# Reading a Binding Site on a Four-Helix Bundle, One Substitution at a Time

A glycine sits in the middle of a target helix, and it is the most distinctive residue of this site. Having no side chain, it leaves a bare patch on a surface otherwise lined with leucines, charged residues and aromatics. A binder that approaches here must decide what to put against almost nothing.

The target is a four-helix bundle protein from bacterial candidate phyla, and the sequence shown may be one domain of it. The binder is a minibinder of 91 residues. Every structure and every binding effect described here is calculated by computer; none has been measured at the bench.

Target sequence: MNNCLVKNFYDLEVWKEAHKLILEIYKIIKTFPKEERFGIIEQLRRAGTSITANIAEGFGRYHFKDKIKFYYQSRGSLLEVQNFLLLSKDLGYINTEKYNECEKKIDGIKKLTNGLINSISKQIN

Starting design: SREEMIELAALQFQILVVEKAVYIDEDLSEEKKFEAMREIVREVLGEALGLNEEEIEELASAAMRARKNESKEAYSELFSLLKKYVERALQ

In silico complex, binder last:
């Protein structure tokens, strides 16, 4: 029997790219001021890890209507990450070059996430 | 059920094609974008669904329409074709 299906959530391109972004966020926040430990650092960790957690949970749901709400939540968390990275740039915690690098990754993940949502939402009445 | 298995498989194939299509260079000519889509369809679907070149062309055309036009009609057309070929592959 030919089994060509996506077997695991980590086979999804959107998950792989989001995972790379999360790893980069963890490197970036190591350089942030200690007073941000329960502020921007915690917010970036929470929002960043929520991106892939929601992808994984949506993948595990059987019904399209259940899947899509988690994928919407993942997209929301991606925008939260963008928000806190922009704030971090304006506060001087990351330079413009690092921000632009992350923004390019975020734009790619947005396209992948929208493709995932569109593939499912257009099949729901 | 069998219908649910076909739909889930078709969805996963559609997601793979759509995801790979994100990386098609927007600066390419339309002809070259279409060639890139044919290669994606061949890679993702060709052996898995036992497609010949005419069928690869059919699916690539539908996938290109869905990529350019994010309408319900374009995505539904691609999904219907994928279900057809998934069902055939399961026989």
């Amino acid at each position: 029997m030919n089994n060509c299906l996506v077997k695991n959530f980590y086979d999804l391109e959107v998950w792989k790219e989001a995972h790379k972004l999360i790893l980069e966020i963890y490197k970036i926040i190591k350089t942030f001021p200690k007073e941000e430990r329960f502020g921007i650092i915690e917010q970036l960790r929470r929002a960043g890890t929520s991106i892939t957690a929601n992808i994984a949970e949506g993948f595990g749901r059987y019904h399209f209507k259940d899947k899509i709400k988690f994928y919407y939540q993942s997209r929301g968390s991606l925008l939260e990450v963008q928000n806190f990275l922009l704030l971090s740039k304006d506060l001087g915690y990351i330079n413009t070059e690092k921000y632009n690098e992350c923004e390019k990754k975020i734009d790619g993940i947005k396209k992948l996430t929208n493709g995932l949502i569109n593939s499912i939402s257009k099949q729901i009445n | 059920s069998r219908e649910e298995m076909i739909e889930l498989a078709a969805l996963q194939f559609q997601i793979l094609v759509v995801e790979k299509a994100v990386y098609i260079d927007e600066d390419l000519s339309e002809e070259k974008k279409f060639e890139a889509m044919r290669e994606i369809v061949r890679e993702v679907l060709g052996e898995a669904l036992g497609l010949n070149e005419e069928e690869i062309e059919e699916l690539a055309s539908a996938a290109m329409r869905a990529r350019k036009n994010e309408s319900k009609e374009a995505y539904s057309e691609l999904f219907s074709l994928l279900k057809k070929y998934v069902e055939r592959a399961l026989q």

The glycine is the target's G115. Near it in the same helix lie K111, L112 and L116, followed by N118, S119, I120 and K122. The site also takes in the target's acidic E13, the aromatics F59, Y62 and F64, and the chain's first residues, from M1 to L5. In the starting model, the binder's helices 1 and 4 make most of the contacts. On helix 1, V18 faces G115, while E19 reaches E13 and L112. On helix 4, K72, Y75 and F79 meet the stretch from N118 to Q123.

## 1. V18->S

The first substitution, V18->S, falls on the binder's helix 1. The mutant is predicted to weaken binding. In the starting design, V18 rests against the target's G115. With serine there, the model no longer settles on a reliable placement, so no new contact can be read. A likely reason is that serine is smaller and more polar than valine, and fills the space over the bare glycine less well. V18 stays.

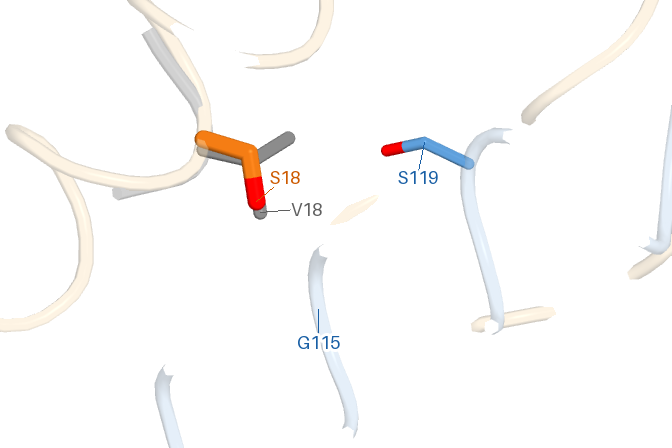
V18->S beside the target's G115 and S119, with the old side chain in gray, the new one in orange and the target's residues in blue. These views use one predicted model apiece and draw its polar contacts as dashes; the description keeps to bonds found in a majority of the models.

## 2. E19->W

Next along helix 1, E19->W exchanges an acidic side chain for a large aromatic one. This mutant underperforms the starting design in silico. The E19 side chain hydrogen-bonds to the backbone of the target's E13 and V14, and also lies against E13 and L112. The tryptophan model is too uncertain to show what replaces these contacts. Presumably the bulky ring cannot take over the carboxylate's hydrogen bonds. E19 is kept.

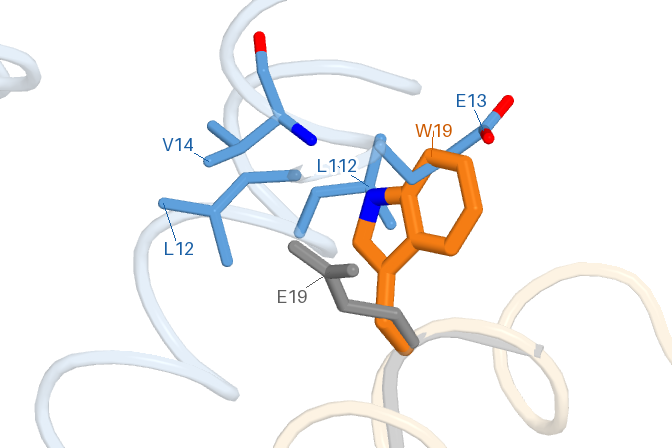
E19->W laid onto the earlier design's pose, near the target's L12, E13, V14 and L112.

## 3. A48->R

A48->R puts a long, positively charged side chain on the binder's helix 2. Predicted binding is essentially unchanged. A48 touches the target's C4, whereas R48 lies against L5. Elsewhere, the binder's Q14 gains a hydrogen bond to the backbone of the target's S119, and Q12 gives up its contact with L5. These small gains and losses may simply offset one another. The starting design remains the best design so far.

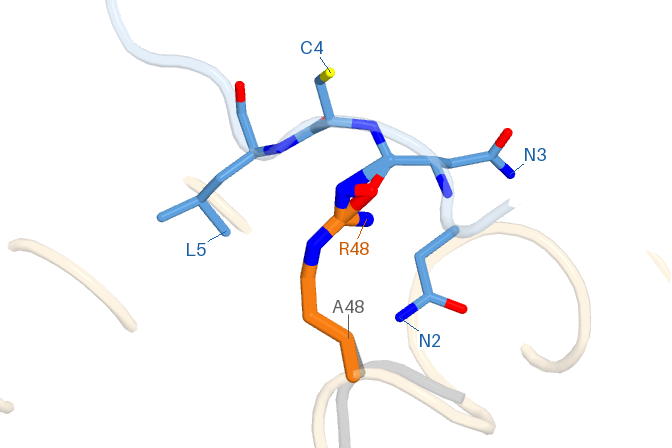
A48->R near the target's N2, N3, C4 and L5.

## 4. K72->R

On helix 4, K72->R keeps the positive charge but changes the group that carries it. The mutant is predicted to strengthen binding. K72 only rests against the target's K122. R72 keeps that contact and adds side-chain hydrogen bonds to the backbone of K122 and I124. Arginine's broader, multiply hydrogen-bonding end group probably suits this exposed stretch of backbone better than lysine's single amine. R72 is carried forward, and the mutant becomes the best design so far.

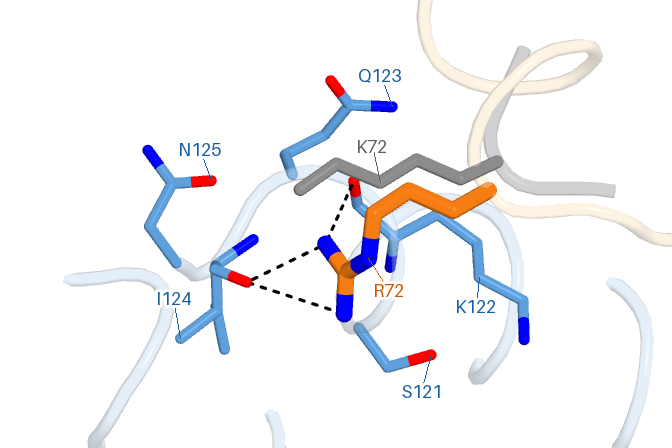
K72->R near the target's S121, K122, Q123, I124 and N125.

## 5. Q14->R

Q14->R, on helix 1, replaces a neutral polar side chain with a longer, charged one. Measured against the design carrying R72, it is predicted to weaken binding. Q14 sits against the target's S119. The arginine version yields no dependable arrangement at the interface, so the fate of that contact is unknown. One plausible reading is that the extra length and charge are poorly accommodated beside the small serine. Q14 stays.

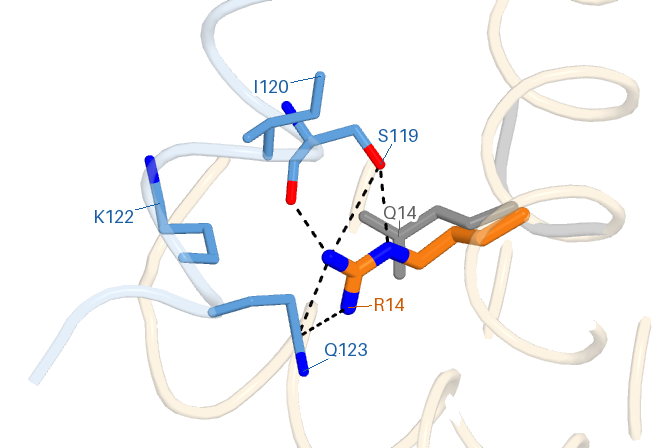
Q14->R near the target's S119, I120, K122 and Q123.

## 6. E4->V

Near the start of helix 1, E4->V swaps a charged side chain for a compact nonpolar one. The mutant performs on a par with the best design so far. E4 both hydrogen-bonds to the target's Y62 and lies against it; V4 keeps only the second kind of contact. The binder's F13 also loses its touch on M1. Perhaps valine's nonpolar contact with the tyrosine ring makes up for the missing hydrogen bond. With no predicted advantage, the change is not carried forward.

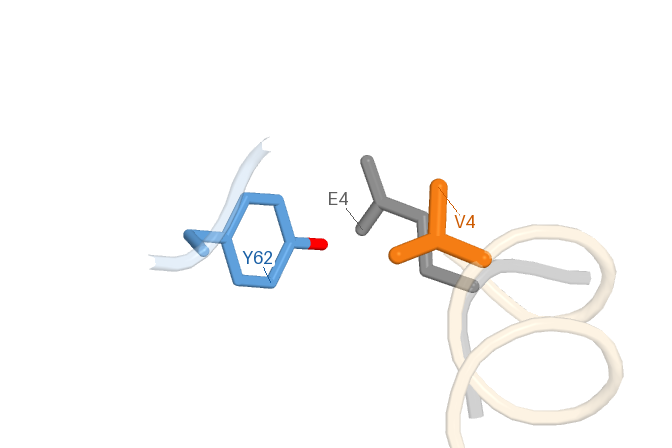
E4->V beside the target's Y62.

## 7. A48->P

A48->P returns to helix 2, this time with a rigid residue that often disturbs helices. The predicted effect is again neutral. In the current best design A48 has no lasting contact with the target, and P48 manages only a faint one with M1. The binder's F13 loses its own contact with M1. A position that contributes so little probably has little to lose. Alanine remains.

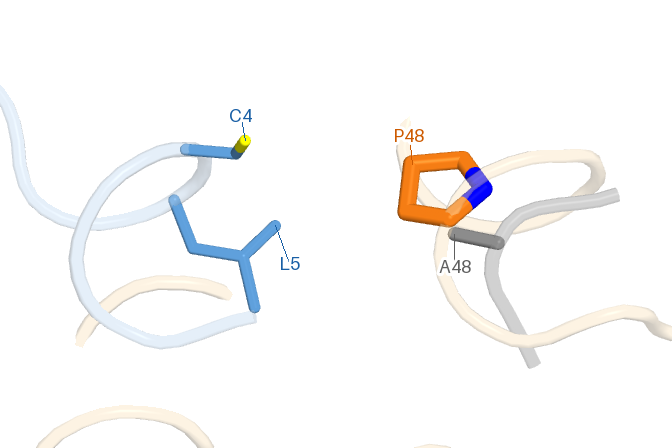
A48->P near the target's C4 and L5.

## 8. L90->N

L90->N changes a nonpolar residue close to the end of helix 4 into a polar one. The mutant is predicted to weaken binding by a wide margin. L90 lies against M1, at the very start of the target chain. Once asparagine is introduced, the computed complex can no longer be trusted in detail. Asparagine's polar amide is probably a poor partner for methionine's nonpolar side chain, though a single contact seems slender grounds for so large a drop. L90 is retained.

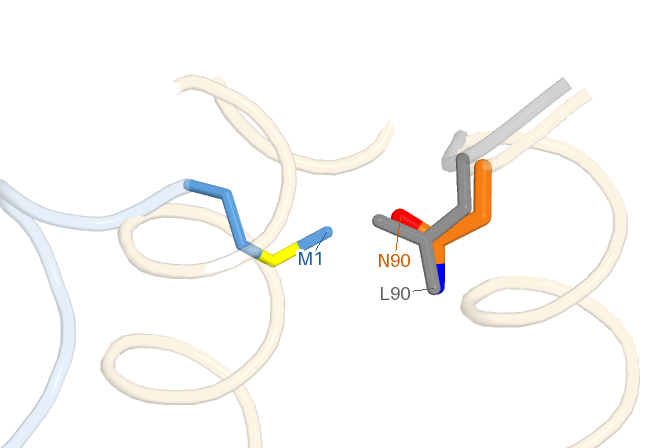
L90->N laid onto the earlier design's pose, beside the target's M1.

## 9. E19->K

E19->K reverses the charge at a helix 1 position already tried with tryptophan. It underperforms the best design so far in silico, and by a large margin. Glutamate's contacts are those described before: hydrogen bonds to the backbone of the target's E13 and V14, and packing against E13 and L112. No believable pose emerges with lysine. Its positive charge might be expected to welcome E13, so attraction between charges evidently does not settle the matter; losing the carboxylate's backbone hydrogen bonds is the likelier cause. E19 stays.

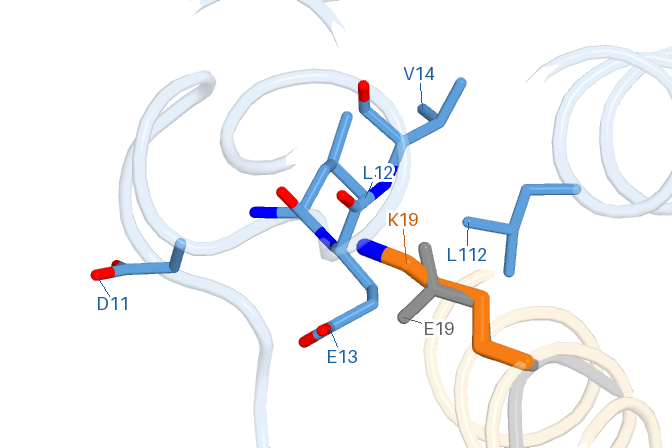
E19->K laid onto the earlier design's pose, near the target's D11, L12, E13, V14 and L112.

## 10. R72->L

R72->L tests the arginine on helix 4 by replacing it with a nonpolar side chain. The mutant is predicted to weaken binding. R72 hydrogen-bonds to the backbone of the target's K122 and I124 and rests against K122. The leucine model offers no clear view of the interface. Even so, leucine has no group able to form those hydrogen bonds, which is the simplest explanation for the decline. R72 is kept.

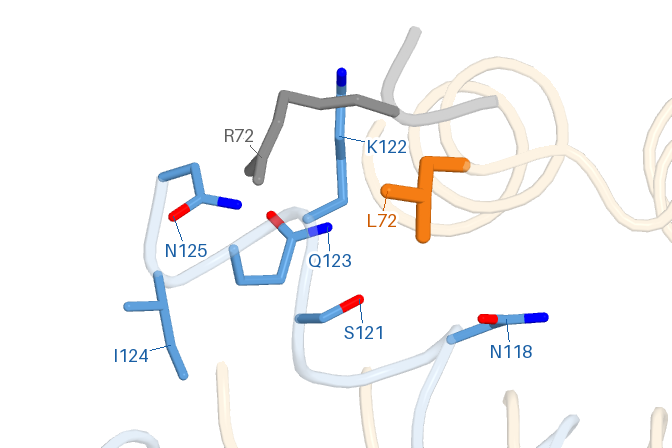
R72->L near the target's N118, S121, K122, Q123, I124 and N125.

## 11. A48->K

A48->K places another long, positively charged side chain on helix 2. Predicted binding stays level with the best design so far. Alanine has no steady partner here, and K48 only grazes the target's M1 and N3, while the binder's F13 loses contact with M1. Lysine's flexible chain probably gains little from such passing contacts. Alanine is left in place.

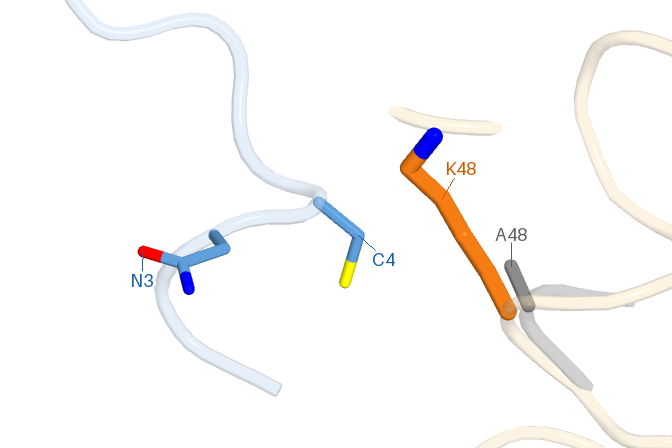
A48->K near the target's N3 and C4.

## 12. F79->L

F79->L, on helix 4, exchanges an aromatic ring for a smaller aliphatic side chain. Predicted binding falls sharply. F79 lies against the target's F64 and Q123, so one of its partners is itself aromatic. With leucine, the modelled interface loses its definition. Leucine is still nonpolar, which suggests that the size and flat aromatic face of phenylalanine matter here, not greasiness alone. F79 stays.

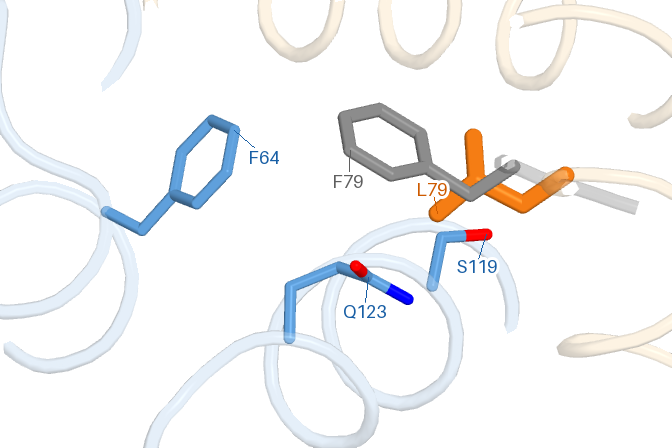
F79->L near the target's F64, S119 and Q123.

## 13. V18->A

V18->A trims the helix 1 residue that faces the target's G115. This mutant, too, is predicted to weaken binding. Valine's contact with the glycine cannot be followed into the new model, which lacks a confident interface. Unlike serine, alanine remains nonpolar, so added polarity cannot be the whole story at this position. Lost bulk is a reason that fits both substitutions. Valine is retained.

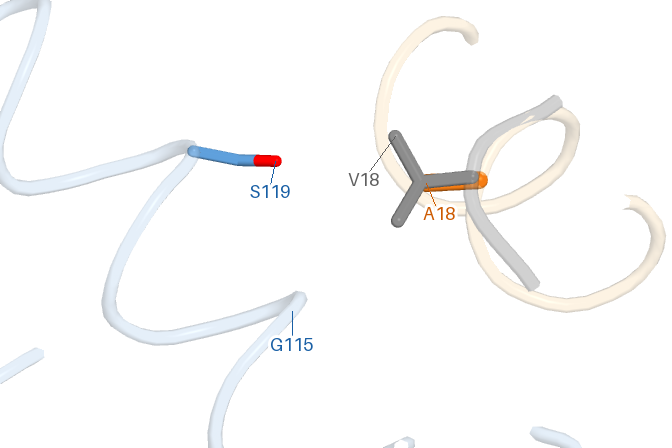
V18->A near the target's G115 and S119.

## 14. Y75->Q

Y75->Q replaces an aromatic side chain on helix 4 with a polar, non-aromatic one. The mutant underperforms the best design so far in silico. Y75 spreads its contacts over the target's N118, S119 and K122. For Q75 the prediction gives no firm arrangement. Glutamine can still form hydrogen bonds but has no ring, so the loss of broad aromatic contact is a reasonable inference. Y75 is kept.

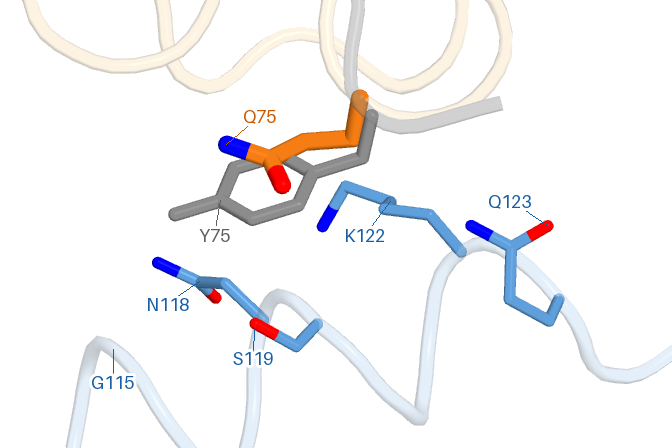
Y75->Q near the target's G115, N118, S119, K122 and Q123.

## 15. Q12->Y

Q12->Y introduces a large aromatic side chain on helix 1. The mutant is predicted to strengthen binding greatly. Q12 hydrogen-bonds to the backbone of the target's V6 and rests against that residue. Y12 gives up the hydrogen bond but lies against V6, K7 and F59. The binder's E19 also gains contact with L12, while F13 loses M1. The tyrosine ring probably earns its place through wider contact, including with the aromatic F59. Y12 joins R72 in the best design so far.

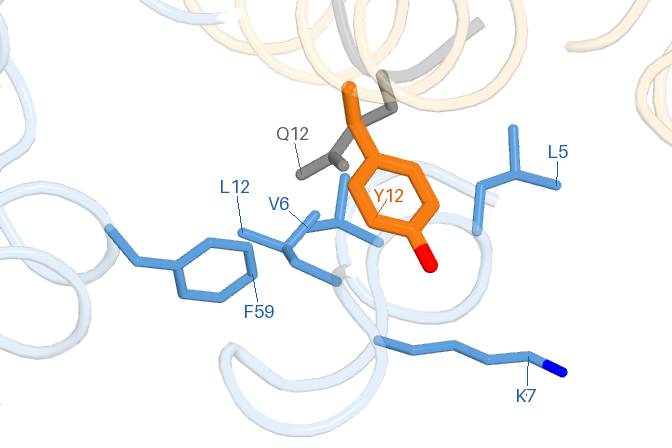
Q12->Y near the target's L5, V6, K7, L12 and F59.

## 16. E19->K

E19->K is tried again, now in the presence of Y12. The outcome repeats: predicted binding is far weaker. In this background E19 touches the target's L12 as well as E13 and L112, and keeps its hydrogen bonds to the backbone of E13 and V14. The lysine model once more gives no trustworthy contacts. The same inference holds, that lysine cannot replace the carboxylate's role, and Y12 does not rescue it. E19 remains.

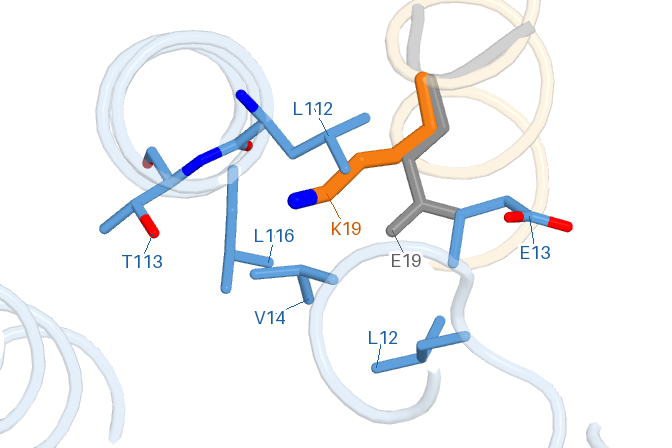
E19->K laid onto the earlier design's pose, near the target's L12, E13, V14, L112, T113 and L116.

## 17. L90->F

L90->F enlarges the nonpolar side chain near the end of helix 4. The mutant is predicted to weaken binding. L90 rests against the target's M1, but F90 finds no lasting partner. Other changes are mixed: Y12 gains a hydrogen bond to K67 and loses K7, while the binder's L16 picks up V6. Phenylalanine is nonpolar too, so its greater size or different shape may be what fits badly. L90 is kept.

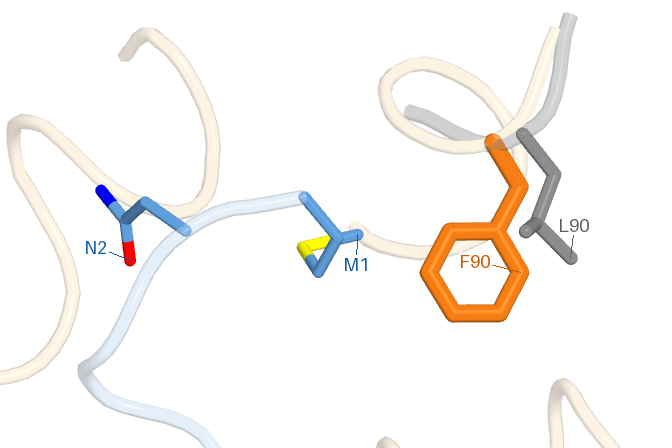
L90->F near the target's M1 and N2.

## 18. A89->K

A89->K puts a long, charged side chain next to L90 on helix 4. The mutant outperforms the best design so far in silico. A89 has no steady contact with the target, and K89 makes only a marginal one with L5. Elsewhere, the backbone of the binder's S1 gains a hydrogen bond to Y62. These contacts do not clearly explain the improvement, since the new side chain does so little directly. K89 is carried forward.

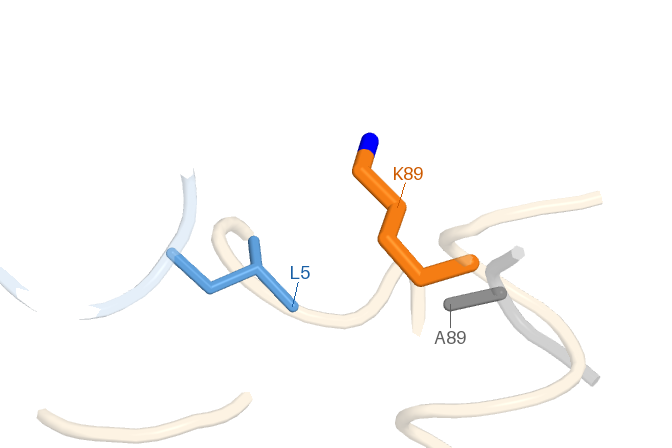
A89->K beside the target's L5.

## The final design

The overall best design carries three substitutions relative to the start: Q12->Y, K72->R and A89->K. Its binding is predicted to be much stronger than that of the starting design, and its modelled interface is confident.

Final design: SREEMIELAALYFQILVVEKAVYIDEDLSEEKKFEAMREIVREVLGEALGLNEEEIEELASAAMRARKNESREAYSELFSLLKKYVERKLQ

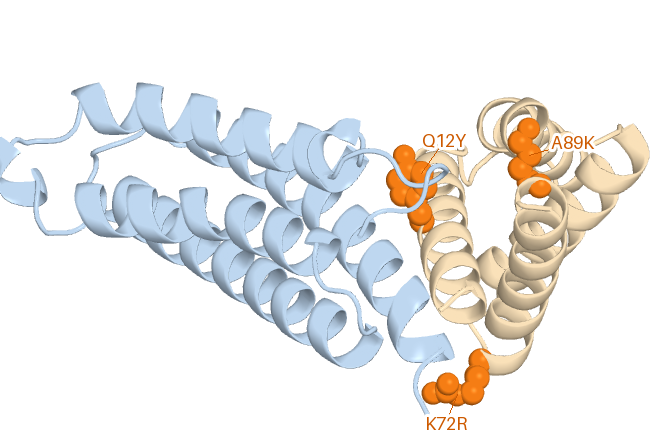
The whole final complex, with the target in pale blue, the binder in pale orange and the side chains that differ from the start as orange spheres.

## What this target wants from a binder

The predictions favor a binder that matches each part of the site with its own chemistry. Over the target's G115, position 18 favors valine; alanine and serine both fall short, which points to a need for nonpolar bulk. Beside E13 and V14, position 19 favors glutamate, whose side chain hydrogen-bonds to the target's backbone. Tryptophan fails there, and lysine fails in two backgrounds, so a nearby acidic residue on the target is not by itself a reason to choose a basic one.

Aromatic side chains are favored at three positions. Tyrosine at 12 covers V6 and F59, tyrosine at 75 spans N118 to K122, and phenylalanine at 79 meets F64. Glutamine is the poorer choice at 12 and 75, as leucine is at 79. At position 72, arginine is preferred to both lysine and leucine, consistent with its hydrogen bonds to the backbone of K122 and I124.

Near the target's first residues, position 90 favors leucine over polar asparagine and bulkier phenylalanine. Position 14 favors glutamine over arginine beside S119. Lysine at 89 helps in the predictions, but for reasons the contacts leave open.

Other places are forgiving. Position 48 accepts arginine, proline or lysine without predicted gain or loss, and position 4 tolerates valine in place of glutamate against Y62. Several further contacts, such as those of the binder's L11, I15 and V22 with the target's helix, are never tested by substitution, so their importance remains open. For a new binder to this site, the predictions favor keeping the bulk over G115, the carboxylate at E13 and V14, the aromatic contacts and the arginine near the chain's end, and avoiding changes that shrink, flatten out or recharge those positions.